Researcher: The target is a sporulation protein from Butyrivibrio, possibly a single domain of it: MKEFSPIITIHGNKELYIENFKKIYELRNELVKIMTDESIVNIKGNNLYVEYMNDSDIKIIGNLSEVKLSEV

The starting nanobody, numbered sequentially rather than by an antibody scheme: EVQLLESGGGLVQAGDSLRLSCAASGRTISDYNMGWFRQAPGKEREFVAAIFVIGGVPYYADSVKGRFTISRDNAKNTVYLQMNSLKPEDTAIYYCAANGDIYDVRLSRPSAYDYWGQGTQVTVSS

Modelled complex:
Amino acid sequence: MKEFSPIITIHGNKELYIENFKKIYELRNELVKIMTDESIVNIKGNNLYVEYMNDSDIKIIGNLSEVKLSEV
Amino acid sequence: EVQLLESGGGLVQAGDSLRLSCAASGRTISDYNMGWFRQAPGKEREFVAAIFVIGGVPYYADSVKGRFTISRDNAKNTVYLQMNSLKPEDTAIYYCAANGDIYDVRLSRPSAYDYWGQGTQVTVSS
Repeated sequence: MKEFSPIITIHGNKELYIENFKKIYELRNELVKIMTDESIVNIKGNNLYVEYMNDSDIKIIGNLSEVKLSEV
Repeated sequence: EVQLLESGGGLVQAGDSLRLSCAASGRTISDYNMGWFRQAPGKEREFVAAIFVIGGVPYYADSVKGRFTISRDNAKNTVYLQMNSLKPEDTAIYYCAANGDIYDVRLSRPSAYDYWGQGTQVTVSS
């Protein structure tokens, strides 16, 4: 499988989409942590829910308050 | 070691529904990502659905989205596959599988799963 850089797309404060993620560390209504090859994506908010996922892509919906990229 | 036993297969008509069960023993399913695969004669085993243990997130093959629903009941130590609007092309042996690497998101791959059931036959006639 060809590896690609992660792409993070945010629409307003309601939707966040990650292409090329690698692991899910946390999935709570107020906190989601997603690992990529380049960073851990830390997502804070409320009513956070996975709308869909597959082997490489995930879409989070809800009320987003903070998105922070931290070192892997 | 977890042991998996599928049930609920059978012969149905196109448009019918079936619910498959995967009863687990030896270990609790709350420690595993769980998946359903199917294999038709002369074809490779293909991904149907998985449920990611963190957050309980379901994940489906494109060919079954909107028709099939995966769920788990931790109290009964059982995973289900509700199959609605069945088509002849859904005819296959359906397998339940378990992956103990709970952070692994690549659940469409048979190689991700260490434990497999024996399978249950689903046949959909037109």

Modeller: All structures here are computed, and every effect on binding is a prediction rather than a measurement.

Researcher: Weaker or stronger: the binder with F52N, P58F, Y59R and L107S?

Modeller: Predicted weaker. In the parent, CDR2's Phe52 rests against target Ile24, while Tyr59 lies along target Met53, Asn54 and Asp55, hydrogen-bonding to the last. CDR3's Leu107 bonds to Asp55 through its backbone, and Pro58 has no lasting contact. The variant cannot be placed reliably. Losing the aromatic rings may matter, but no change is isolated.

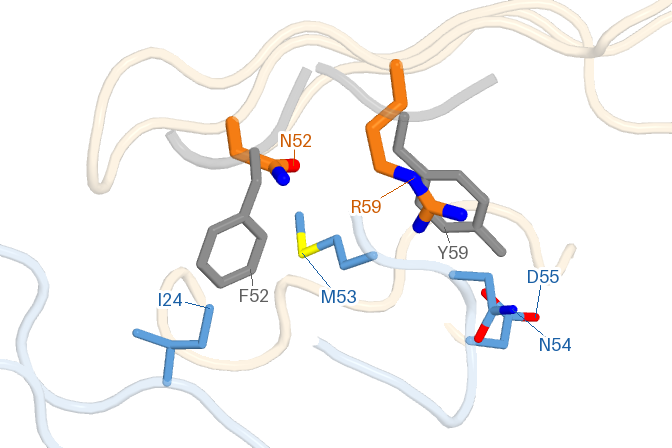
Y59R and F52N near target Ile24, Met53, Asn54 and Asp55, with old side chains gray, new ones orange and target residues blue. These views use one predicted model apiece and draw its polar contacts as dashes; the text follows the consensus of the predictions, so the two can differ.

Researcher: Estimate whether L107D alone improves, impairs or maintains binding.

Modeller: It likely impairs binding, and the pose becomes uncertain. Aspartate could still offer a backbone hydrogen bond, but its negative charge would sit near target Asp55, so repulsion is plausible.

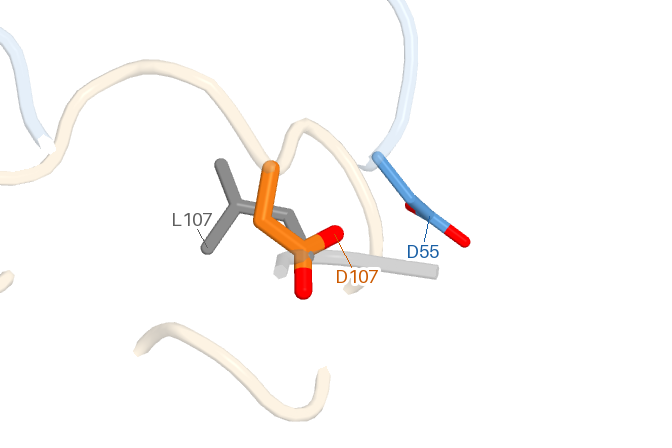
L107D beside target Asp55.

Researcher: How does V105L look for binding?

Modeller: Poor; predicted binding deteriorates. CDR3's Val105 nestles among target Phe21, Lys22, Lys23, Ile24 and Met53. Leucine is also hydrophobic, yet gives no dependable pose, suggesting that it is too long for this space.

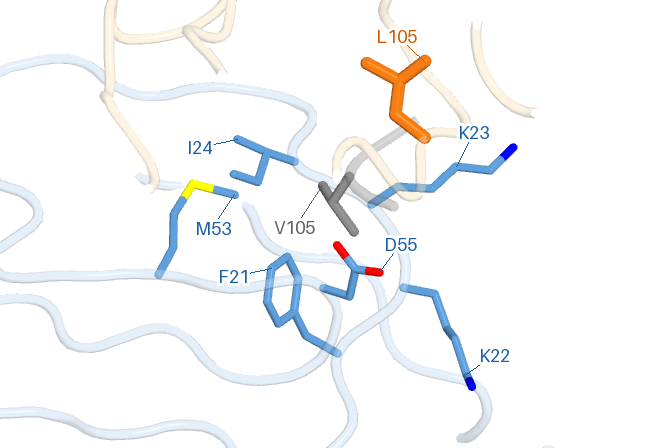
V105L overlaid on the parent's pose, with target Phe21, Lys22, Lys23, Ile24, Met53 and Asp55.

Researcher: Is the variant with I54N and Y103P a stronger or weaker binder than the parent?

Modeller: Weaker, by prediction. CDR2's Ile54 covers target Ile24, Glu26 and Leu27, and CDR3's Tyr103 leans on target Lys23 and Tyr25. Asparagine is polar, while proline removes the ring and constrains the backbone. Either could explain why no clear pose emerges.

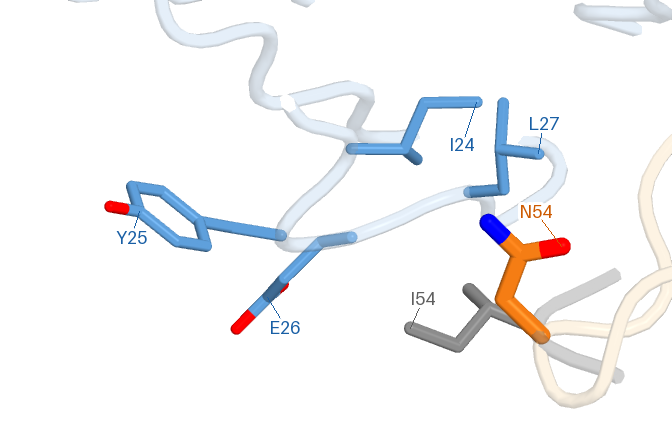
I54N overlaid on the parent's pose, with target Ile24, Tyr25, Glu26 and Leu27.

Researcher: Is F52L expected to be affinity-enhancing or affinity-reducing?

Modeller: Expected to be strongly enhancing, and this variant becomes the parent. Where Phe52 meets target Ile24, Leu52 meets target Met53 instead. A smaller, more flexible hydrophobic side chain may let CDR2 settle better against the target's strands.

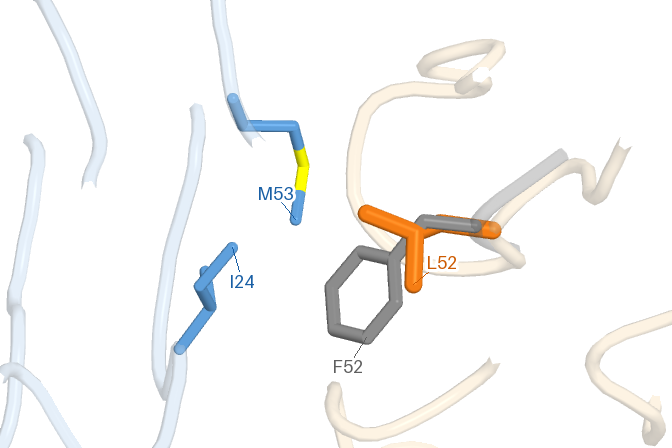
F52L with target Ile24 and Met53.

Researcher: Weaker or stronger with Y59P?

Modeller: Much weaker in the prediction, with no trustworthy pose. Proline can neither reproduce Tyr59's broad contact with target Met53, Asn54 and Asp55 nor donate its hydrogen bond to Asp55. It may also distort CDR2.

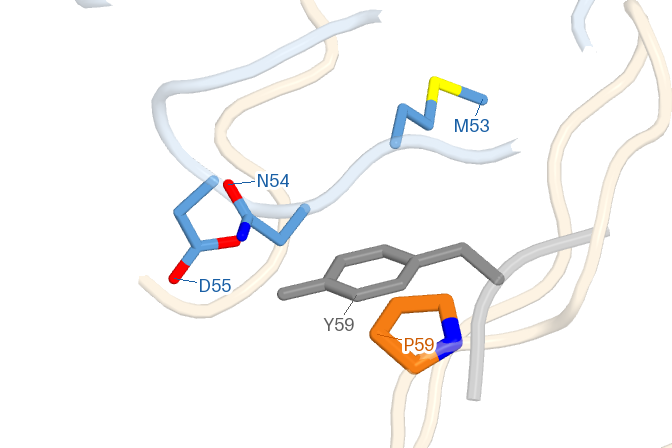
Y59P with target Met53, Asn54 and Asp55.

Researcher: Estimate whether V53A, G56N, G100L and D104S together improve, impair or maintain binding.

Modeller: They likely improve it, and all carry forward. Positions 53 and 56 lie in CDR2, and 100 and 104 in CDR3; none holds a steady target contact before or after. However, binder Tyr103 gains a backbone-to-backbone hydrogen bond with target Ile24. The loops may be better arranged to meet that strand, though no single change can take the credit.

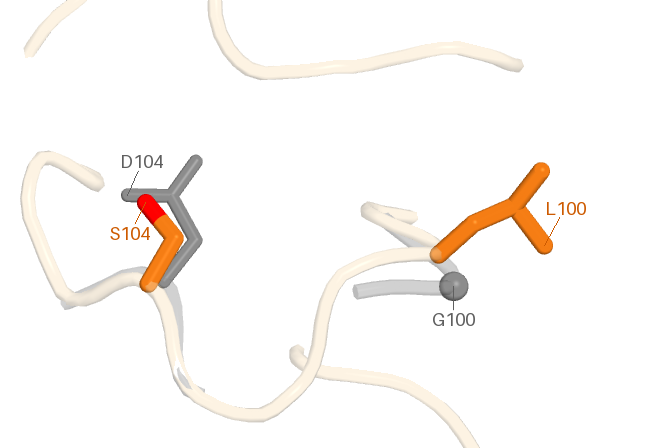
D104S and G100L, with no target residue close enough to draw.

Researcher: How do G55N and Y103I look?

Modeller: Very poor; modelled binding deteriorates sharply, and the placement is unreliable. CDR2's Gly55 only grazes target Leu27, but may allow a turn that other residues strain. Isoleucine lacks Tyr103's flat ring against target Lys23 and Tyr25, and might disturb the backbone bond to Ile24.

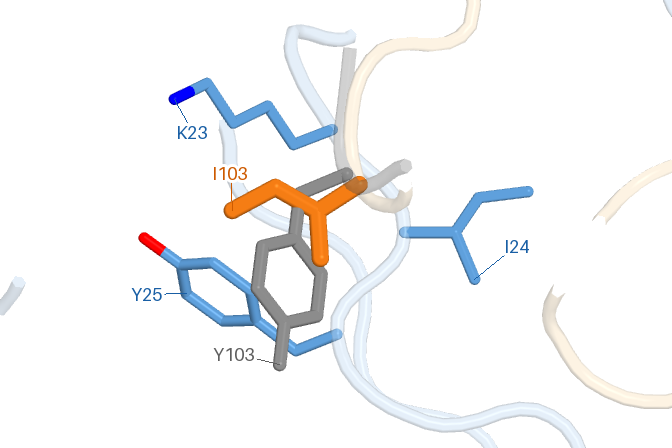
Y103I with target Lys23, Ile24 and Tyr25.

Researcher: Is the variant with V57F and V105I stronger or weaker than the parent?

Modeller: Predicted to be far weaker. CDR2's Val57 sits against target Val50 and Met53, and Val105 against target Phe21, Ile24 and Met53. Both changes add bulk to existing hydrophobic contacts, so crowding could be why the variant finds no convincing pose.

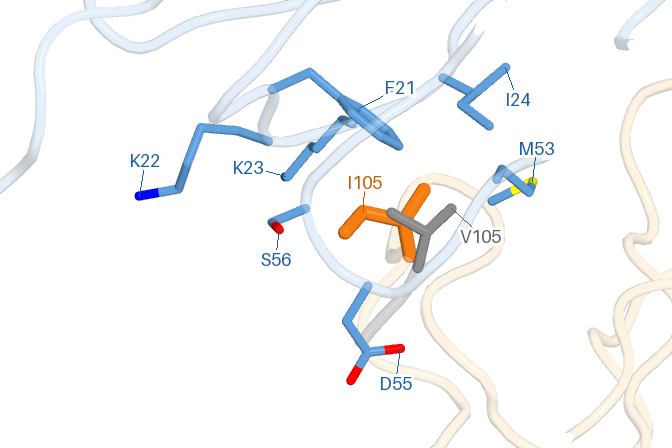
V105I with target Phe21, Lys22, Lys23, Ile24, Met53, Asp55 and Ser56.

Researcher: Are Y32F and N99A expected to enhance or reduce affinity?

Modeller: Expected to enhance it, so both join the parent. CDR1 position 32 loses a hydroxyl and CDR3 position 99 an amide. Neither has a stable target contact in either form, so the contacts leave the gain unexplained.

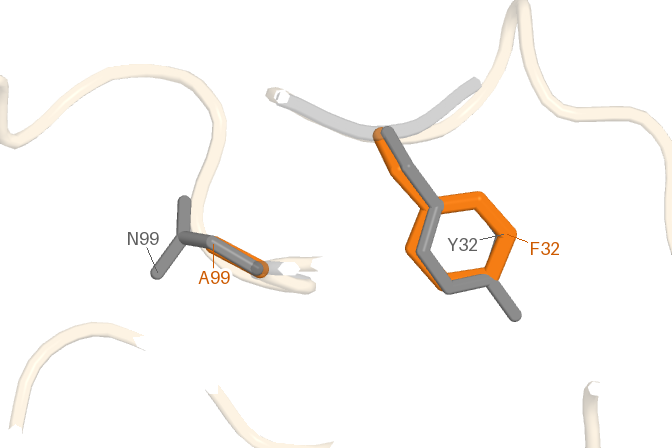
Y32F and N99A, with no target residue near enough to show.

Researcher: Weaker or stronger with S104R and L107Y?

Modeller: Much weaker, as computed, and the pose is unresolved. Binder Ser104 just brushes target Lys22 and Lys23, where arginine would bring like charges together. Tyrosine adds bulk where Leu107's backbone bonds to target Asp55. Either could be responsible.

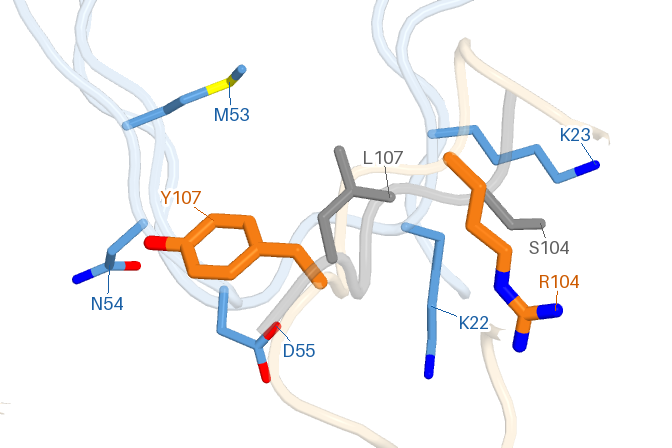
L107Y and S104R with target Lys22, Lys23, Met53, Asn54 and Asp55.

Researcher: Estimate the effect on binding of G55I, V57L, Y103W and S108N.

Modeller: They likely impair it severely. Every side chain grows: 55 near target Leu27, 57 against Val50 and Met53, 103 against Lys23 and Tyr25, and CDR3's 108, where serine bonds to target Asp55 through both backbone and side chain. Crowding is plausible, but without a credible pose it cannot be located.

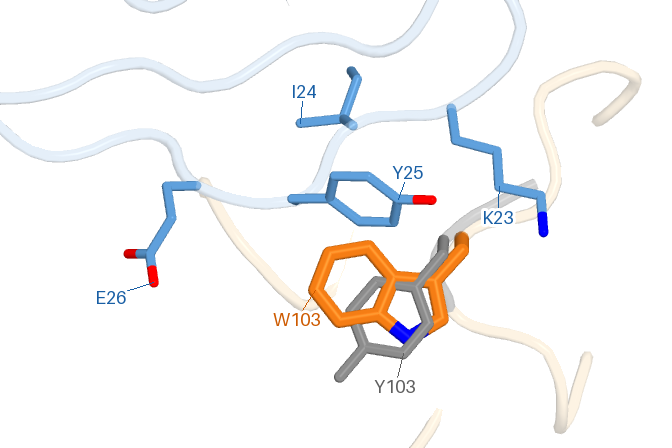
Y103W overlaid on the parent's pose, with target Lys23, Ile24, Tyr25 and Glu26.

Researcher: How do L52F, I54N, Y103R and S104G look?

Modeller: Very poor; predicted binding falls steeply, with no settled pose. Position 52 gives up the leucine against target Met53, and 54 turns polar where isoleucine spans target Ile24 through Leu27. Arg103 would bring positive charge toward target Lys23, and Gly104 may loosen CDR3. Their effects cannot be separated.

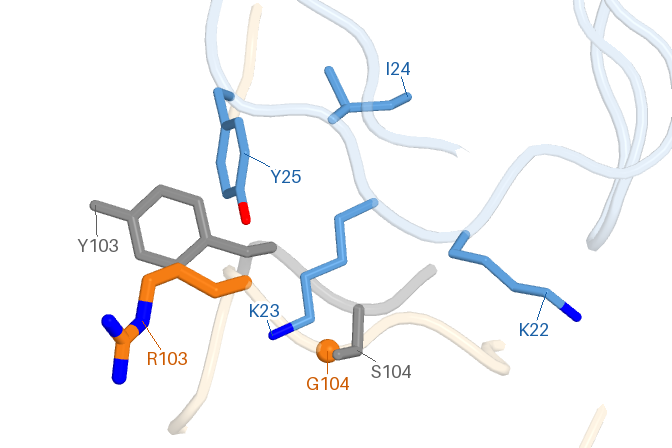
Y103R and S104G overlaid on the parent's pose, with target Lys22, Lys23, Ile24 and Tyr25.

Researcher: Is the variant with L52N, Y59R, R106Q and L107F stronger or weaker than the parent?

Modeller: Far weaker in the prediction, and its position is uncertain. CDR3's Arg106 lies near the like-charged target Lys22, so glutamine might offer relief. Any benefit seems outweighed by the other changes, which replace Leu52 and Tyr59 against target Met53 and enlarge Leu107 near target Asp55.

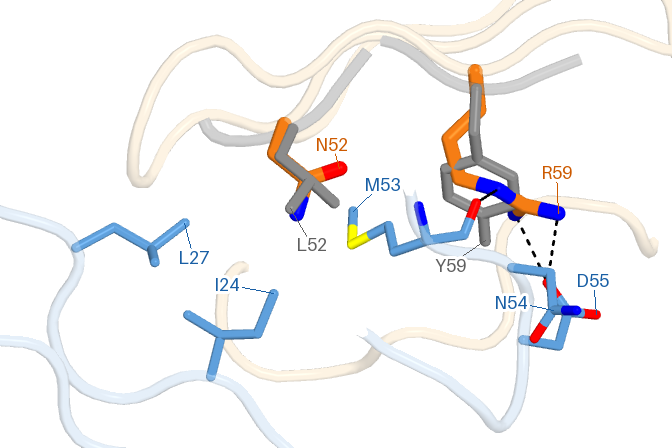
Y59R and L52N with target Ile24, Leu27, Met53, Asn54 and Asp55.

Researcher: Are P58T and V105T expected to be affinity-enhancing or affinity-reducing?

Modeller: Expected to be reducing. Thr105 keeps valine's contacts with target Phe21, Ile24 and Met53, and adds a hydrogen bond to the backbone of target Asp55. That bond may not repay the cost of burying a hydroxyl. Alternatively, although position 58 has no steady target contact either way, losing its proline may relax CDR2.

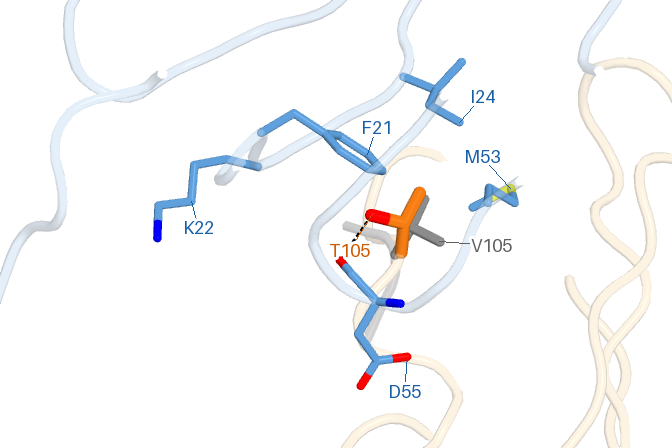
V105T with target Phe21, Lys22, Ile24, Met53 and Asp55.

Researcher: Weaker or stronger with I54T, I102V, S104R and V105A?

Modeller: Predicted much weaker. Thr54 keeps target Glu26 and Leu27 but loses Ile24 and Tyr25. Ala105 keeps target Phe21 and gains a backbone bond with Lys22, but loses Ile24 and Met53. CDR3's Val102 and Arg104 only skim the target, like the residues they replace. Binder Tyr59 and Arg106 gain contacts with target Asp55, which apparently cannot offset the lost hydrophobic coverage.

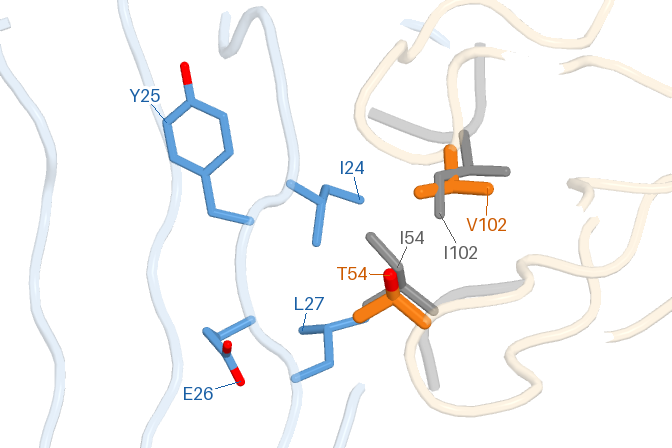
I54T and I102V with target Ile24, Tyr25, Glu26 and Leu27.

Researcher: Estimate whether S108K improves, impairs or maintains binding.

Modeller: It likely impairs binding greatly. Lysine might seem a natural partner for target Asp55, yet it loses serine's hydrogen bonds and makes no lasting contact. Binder Tyr59 and Leu107 also lose their bonds to Asp55, and Tyr59 leaves target Met53, while Val105 picks up contact with Asp55. The small serine appears to hold this network together.

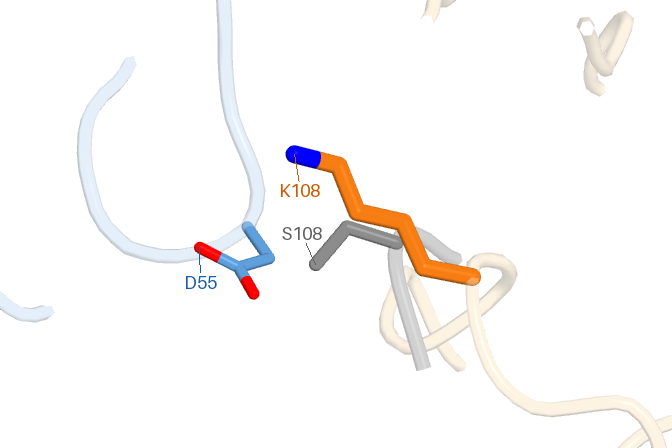
S108K beside target Asp55.

Researcher: How does L52F look on its own?

Modeller: Very poor; computed binding deteriorates markedly. Phe52 keeps target Met53 and adds Ile24, and binder Val105 adds target Lys22 and Lys23. The extra contacts do not explain the loss, but it agrees with the earlier F52L step: leucine seems to fit better.

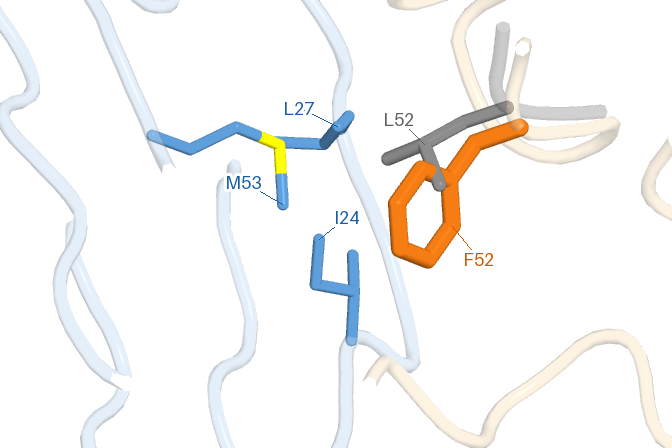
L52F with target Ile24, Leu27 and Met53.

Researcher: Which design comes out best overall?

Modeller: The one carrying Y32F, F52L, V53A, G56N, N99A, G100L and D104S. It is predicted to bind far better than the start, with a confidently modelled interface.

Its sequence is: EVQLLESGGGLVQAGDSLRLSCAASGRTISDFNMGWFRQAPGKEREFVAAILAIGNVPYYADSVKGRFTISRDNAKNTVYLQMNSLKPEDTAIYYCAAALDIYSVRLSRPSAYDYWGQGTQVTVSS

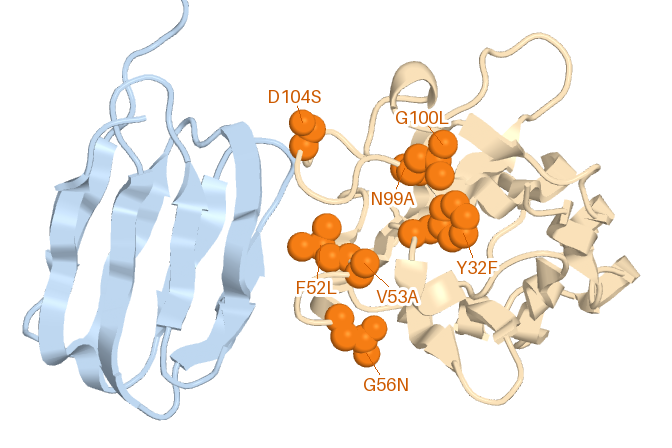
The final complex, with the target pale blue, the binder pale orange and side chains that differ from the start as orange spheres.

Researcher: What does this target want from a binder?

Modeller: The predictions favor closely fitted hydrophobic side chains: binder Leu52 and Val57 at target Met53, Ile54 across target Ile24 through Leu27, and Val105 among target Phe21, Ile24 and Met53. They favor Tyr103 against target Lys23 and Tyr25, with its backbone bonded to Ile24, and hydrogen bonds to target Asp55 from Tyr59, Ser108 and the backbone of Leu107. Support for Ile54, Val57 and Tyr103 comes only from combined changes, as do the gains from loop positions outside the interface.

The predictions disfavor phenylalanine at binder position 52, extra bulk at 105, proline at 59, negative charge at 107 and lysine at 108. Here, a good fit and an intact network around Asp55 appear to matter more than additional contacts.